# Design review: an antibody Fv against a helix-turn-helix transcriptional regulator

Target, possibly one domain of the regulator: MVNIQQQLGSRLRTFRLIREYSIEELAHKAGLNPAHLGKIERGERNFTIQSLDRIVKALGISYAALFSFEDKIPPVENPTILKTVSYLTEMTAKEQEHIYRTVQMLSSKK

Starting Fv: VH: QVQLQQSGAELAKPGASVNLSCKASGYIFILYFMHWVKQRPGQGLEWIGYINLLDGYISYNQQFKDKATLTADKSSSTAYMQLSRLTYEDSSVYYCARTPLVKSRPRGRSVVWGTGTTVTVSS VL: DVLMTQIPLSLPVSLGDQASISCRSSQNLSYSDGNALLEWYLQKPGQSPKLLIYKVSNRASGVPDRFSGSGSGTDFTLKISRVEAEDLGVYYCFQDSFVTPTFGSGTKLEIK

Predicted structure:
């Protein structure tokens, strides 16, 4: 059983990666020490509600999104999926088709 | 093609409210923040706030917290801003602008601005 | 809020001149590795603003290499090595290093 501190830390890291913030960027924006933020994300440090609120505001996410603990990460909140979609939107149609074919190949192997 | 089409010019009286719209097309609406920006005639840009189109989180510039109300309709890919209790100081061009939730690595940072809506407050 | 002051407010130039626009913030925008979420926008007459530079020095897609950005801390500069007619308009710096982002006061680049 993962404790709530580790779950919240992991969720904060997930949203930081979605935003493509480094620890340093997010910490600066939130008014926190980078080492302290790193420990919060790894579940290695207790944090105040005030510190949590600073991080959430800096990330631009709702508390509802933060506290939605599920067995599976929804596709929209999965950082790998969102980053992949973001890259695809900047590619040419030929590049997008190539990636789609690659995904088809990978998905059909069992 | 990515487009942010804003609603047409508004003429209103002091004390009234107006609703501005920003209709998005050519991209996946919920992958972005939608910002609103004010520009008084012949003057600079002022950030009003944004809405996270994925989860509905809203951040306001404190100066606009009692003036502007941001909403969005995901089904129509449209962001809205209501301006309330209008004064002559609210006469401006209002822009919507999108910024990505996830920065696009191949082309770097991408910001797309709407066409602007002129609001004129006069008695 | 972070106040962003631009100098000069108006910059008259001849075509082909080098131009330099300064942006100063009331608070340190740089984080521990020296980078900052500092951007430059150009608004041509009658148009919406367009992104030129992000993260201090990175040119946005389609922006000519005659545009360059530099700076750190509280002092940032946009340079245009050789001004062309299409470069005329108002330039704004913009910071997103804090929760409330802010625009600079603007610098109008215009013909002498």

Binder residues carry H: (heavy) or L: (light) and are numbered sequentially along each chain; unprefixed residues belong to the target. All structures and effects were computed, and none was confirmed by experiment.

Initially, CDR-H2 lay along G60, I61 and S62, while CDR-H3 reached I18, R19, E20 and the helix around S86. The light chain covered the helical residues E24, E25, H28 and K29, along with K57 and A58. Each candidate was built on the incumbent, the best design so far, and compared with it.

## 1. H:Y57R/L:D96S

The calculation disfavored this pair, leaving the starting design as incumbent. In CDR-H2, arginine kept the tyrosine's contacts and added a hydrogen bond to the I61 backbone, but approached the like-charged K57. In CDR-L3, serine gave up the salt bridge to K29. Either electrostatic change could have been costly.

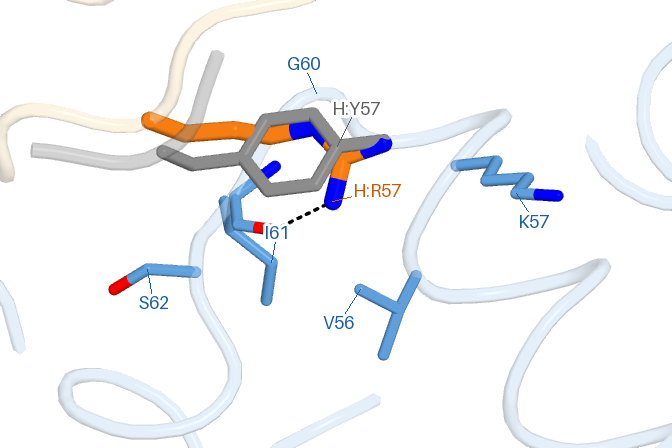
H:Y57R beside K57, G60, I61 and S62, with the old side chain gray, the new one orange and target residues blue. These views use one predicted model apiece and draw its polar contacts as dashes; only those that persist from model to model count as bonds in the text.

## 2. H:R107K/L:L29Y

Predicted binding was essentially unchanged, and neither mutation was kept. The CDR-H3 arginine had only grazed E90, and lysine found no stable partner. The CDR-L1 tyrosine settled against H28, a gain possibly offset by losing the backbone hydrogen bond from H:L101 to R19.

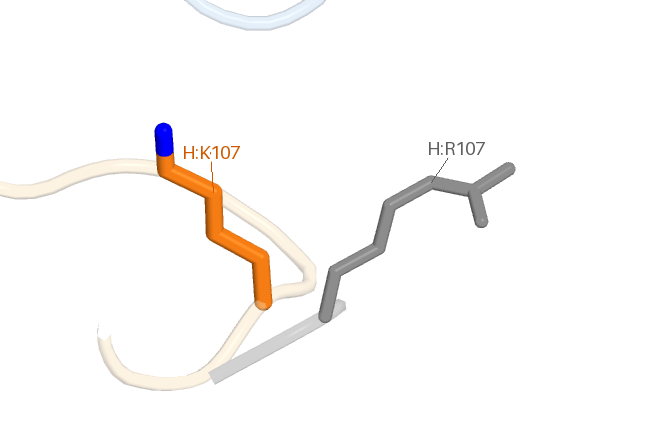
H:R107K, with the old binder overlaid on the new pose and no target residue near enough to draw.

## 3. H:V102F/L:N28D

This candidate was expected to be a stronger binder and became the incumbent. In CDR-H3, valine had touched a mixed polar and nonpolar surface and made a backbone hydrogen bond to S86. Phenylalanine lost that bond but lay against I18, L82 and V85, a hydrophobic patch suited to its ring. Position L:28 kept its backbone bond to H28, which also gained contacts with L:S97 and L:F98.

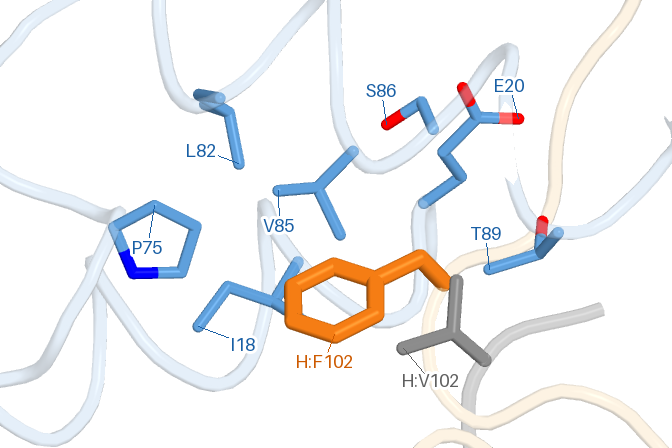
H:V102F among I18, E20, L82, V85 and S86.

## 4. H:R107S/L:D28N/L:L37N

The calculation favored these mutations, and all were carried forward, restoring asparagine at L:28. Locally, little changed: H:107 still skimmed E90, L:28 still bonded to H28, and L:37 stayed marginally near E25. The benefit may have been indirect, since H:P100 now met T89 and H:R109 gained an E90 backbone hydrogen bond and an E95 salt bridge.

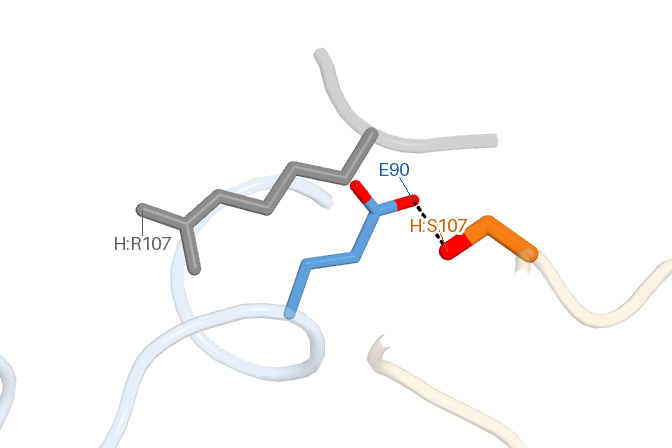
H:R107S near E90, with the old binder overlaid on the new pose.

## 5. H:D55S/H:F102E/L:F98W

A much weaker binder was expected, so the incumbent stayed. Glutamate left the I18/V85/T89 patch, which suits a charge poorly, and lay beside the acidic E20. Serine traded the aspartate's hydrogen bonds with S62 for one to the G60 backbone. Tryptophan added a hydrogen bond to H28, apparently too little to compensate.

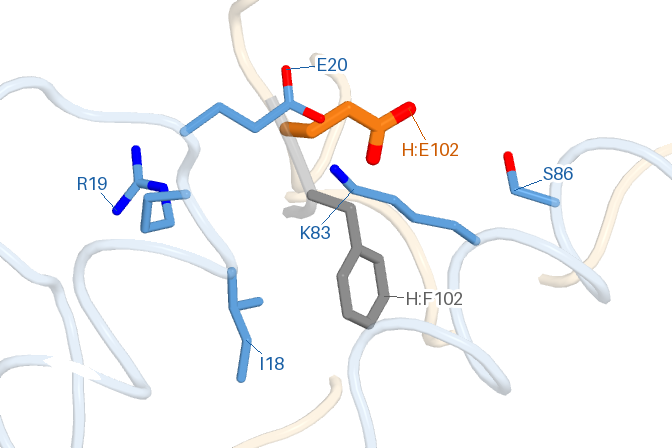
H:F102E near I18, R19 and E20, with the old binder overlaid on the new pose.

## 6. H:N52S/H:S104R/H:R109D

This set was disfavored by the calculation and dropped. The shorter serine lost the asparagine's hydrogen bond to the G60 backbone. Reversing the charge at H:109 removed its bonds to E90 and E95, while arginine at H:104 only brushed E20, much as serine had.

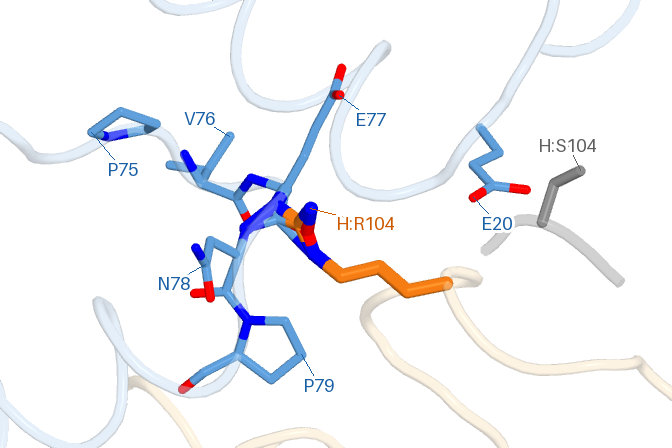
H:S104R near E20 and P75 to P79, with the old binder overlaid on the new pose.

## 7. H:I28L/H:F102I/H:S104G

The calculation was about neutral, and the incumbent remained. Isoleucine shifted H:102 toward L82 and K83, the CDR-H1 leucine picked up T89, and glycine made only glancing contacts. H:R109 lost its bonds to E90 and E95, so these were dispensable here, perhaps offset by the new packing.

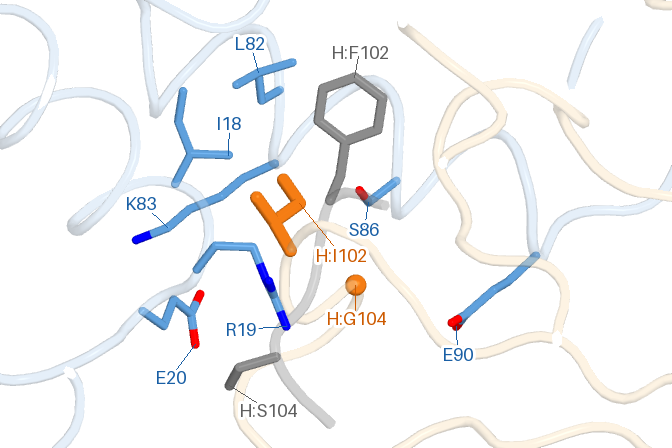
H:F102I/H:S104G near I18, E20, L82, K83 and S86.

## 8. L:F98N/L:V99G

The calculation strongly disfavored this CDR-L3 pair, which was discarded. Asparagine largely gave up the ring's packing against H28, and glycine left nothing to rest on K57 and A58. Lost nonpolar contact, perhaps with greater loop flexibility, was a plausible cause.

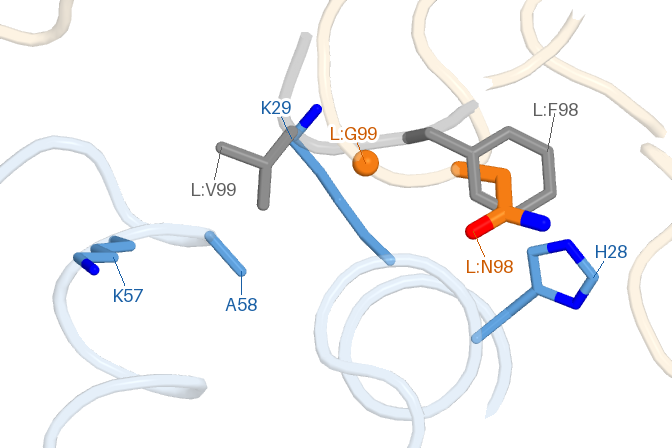
L:F98N/L:V99G beside H28, K29, K57 and A58.

## 9. H:S104R/L:D33S/L:V99G

This candidate was expected to bind far more weakly and was set aside. Serine turned a like-charge approach to E24 into hydrogen bonds, and glycine made a backbone bond with K29. However, the K57/A58 packing and the H:R109–E95 salt bridge disappeared, and the new arginine hardly engaged E20. Two large drops now shared L:V99G, which implicated it without isolating it.

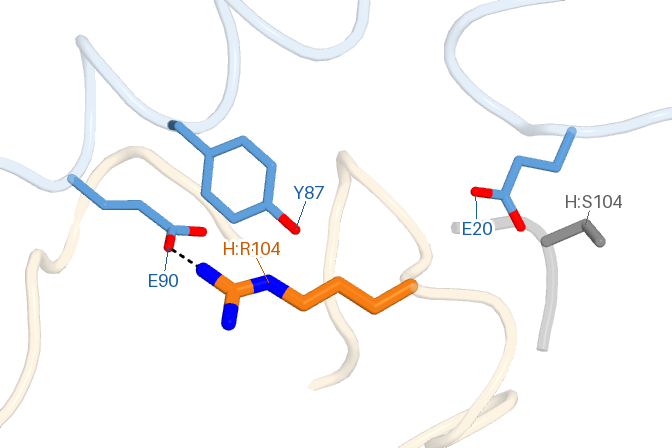
H:S104R near E20, Y87 and E90, with the old binder overlaid on the new pose.

## 10. H:L101I/L:Y31F/L:S97Q

Expected binding weakened, and the incumbent held. Isoleucine preserved the backbone bond to R19. Phenylalanine retained packing on E24, E25 and H28 but lacked the hydroxyl to bond with E25. Glutamine leaned on H28, while L:N28 and L:S30 lost their backbone bonds to it. These polar losses may have outweighed new bonds to E24 and E90.

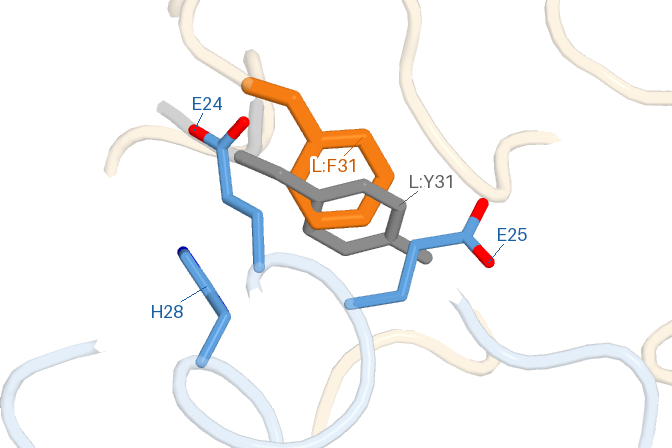
L:Y31F against E24, E25 and H28.

## 11. H:F33Y/H:Y57D/H:S110K

These mutations were disfavored by the calculation and not retained. The CDR-H1 tyrosine added hydrogen bonds to R19 and the L59 and G60 backbones. Aspartate, however, surrendered the H:57 ring's packing on K57 and G60. Lysine lost the serine's faint contact with T89 and E90, and neighboring H:R109 let go of E90 and E95. Those losses could have masked a useful hydroxyl.

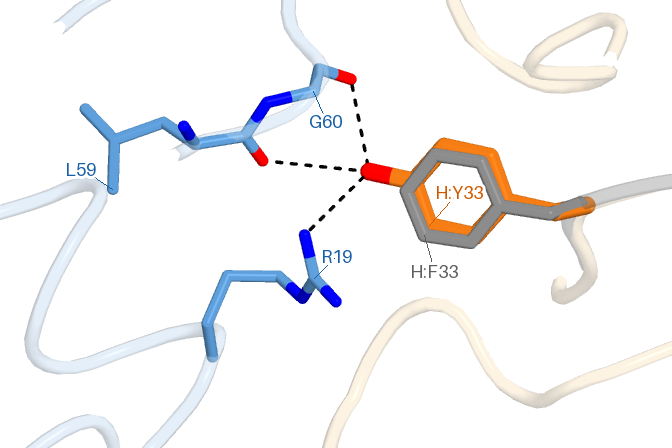
H:F33Y beside R19, L59 and G60.

## 12. H:N52S/H:S104N/L:D33E

The prediction was about level with the incumbent, which stayed. Asparagine at H:104 gained packing and a backbone hydrogen bond with E20, and glutamate at L:33 withdrew from the like-charged E24. Serine again lost the G60 bond. The pose shifted, with H:F33 leaving G60 and H:F102 leaving V85.

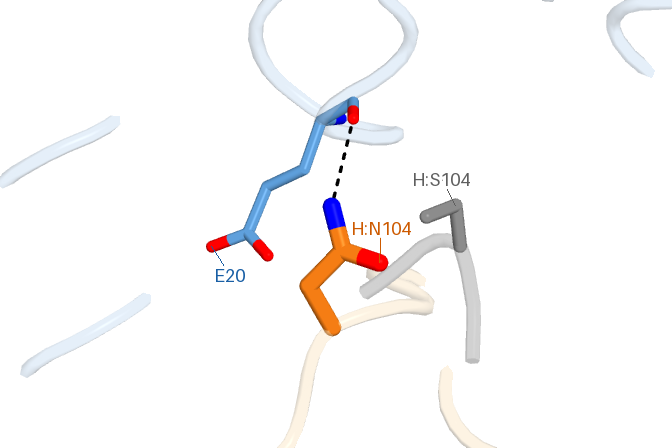
H:S104N beside E20, with the old binder overlaid on the new pose.

## 13. H:Y32N/H:Y50T

A weaker binder was expected, and both tyrosines were kept. H:Y32 had hydrogen-bonded to the T89 backbone, while H:Y50 had lightly touched K57 and G60. Neither smaller replacement held a contact, probably for lack of reach, and H:R109 again lost E90 and E95.

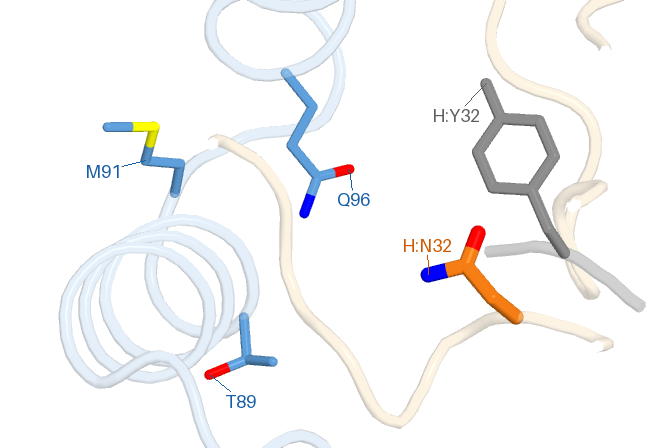
H:Y32N near T89, M91 and Q96.

## 14. H:S104N/L:D33E

The calculation favored this pair, making it the incumbent. Where serine had been peripheral, H:N104 packed against E20 and Y21 and hydrogen-bonded to E25 and the R19 and E20 backbones. L:E33 made no lasting contact, possibly relieving repulsion from E24. The two contributions were not separated. Candidate 12 differed only by H:N52S, so that mutation had cancelled the gain, probably through the lost G60 bond.

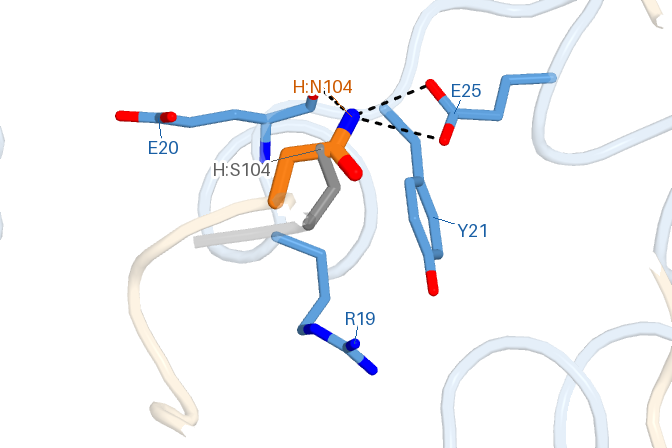
H:S104N among R19, E20, Y21 and E25.

## What the target wants

Candidate 14 was the best overall, carrying H:V102F/H:S104N/H:R107S/L:L37N/L:D33E. It was expected to be a much stronger binder than the start, with a moderately confident modelled interface.

Final Fv: VH: QVQLQQSGAELAKPGASVNLSCKASGYIFILYFMHWVKQRPGQGLEWIGYINLLDGYISYNQQFKDKATLTADKSSSTAYMQLSRLTYEDSSVYYCARTPLFKNRPSGRSVVWGTGTTVTVSS VL: DVLMTQIPLSLPVSLGDQASISCRSSQNLSYSEGNANLEWYLQKPGQSPKLLIYKVSNRASGVPDRFSGSGSGTDFTLKISRVEAEDLGVYYCFQDSFVTPTFGSGTKLEIK

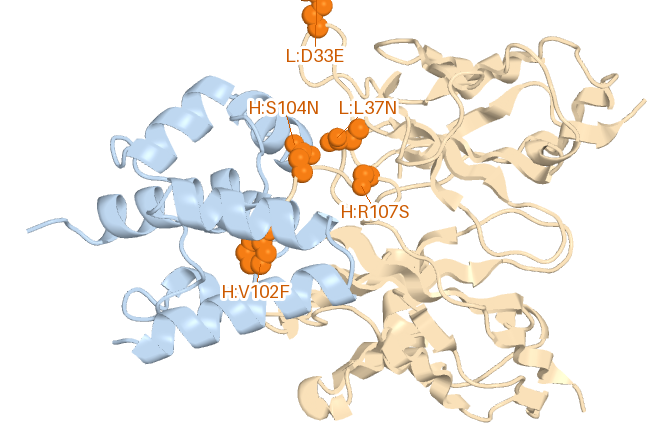
The final complex, with the target pale blue, the binder pale orange and side chains differing from the start as orange spheres.

The predictions favored hydrophobic packing combined with well-placed polar groups, though only H:52 was isolated. Along G60 to S62, they favored asparagine at H:52, supported by H:D55 and H:Y57. In CDR-H3, they favored a hydrophobic H:102 near I18 and V85, a neutral amide at H:104 for R19 to E25, and arginine at H:109 facing E95.

On the light chain, the favored designs kept L:Y31 and L:F98 against H28, valine at L:99 on K57 and A58, and complementary charges pairing L:D96 with K29 and L:K55 with E25.

The predictions argued against serine at H:52 and, less directly, glycine at L:99, acids at H:102 or H:109, arginine at H:104 and charged replacements for H:Y57. New hydrogen bonds repeatedly failed to rescue candidates that gave up established packing.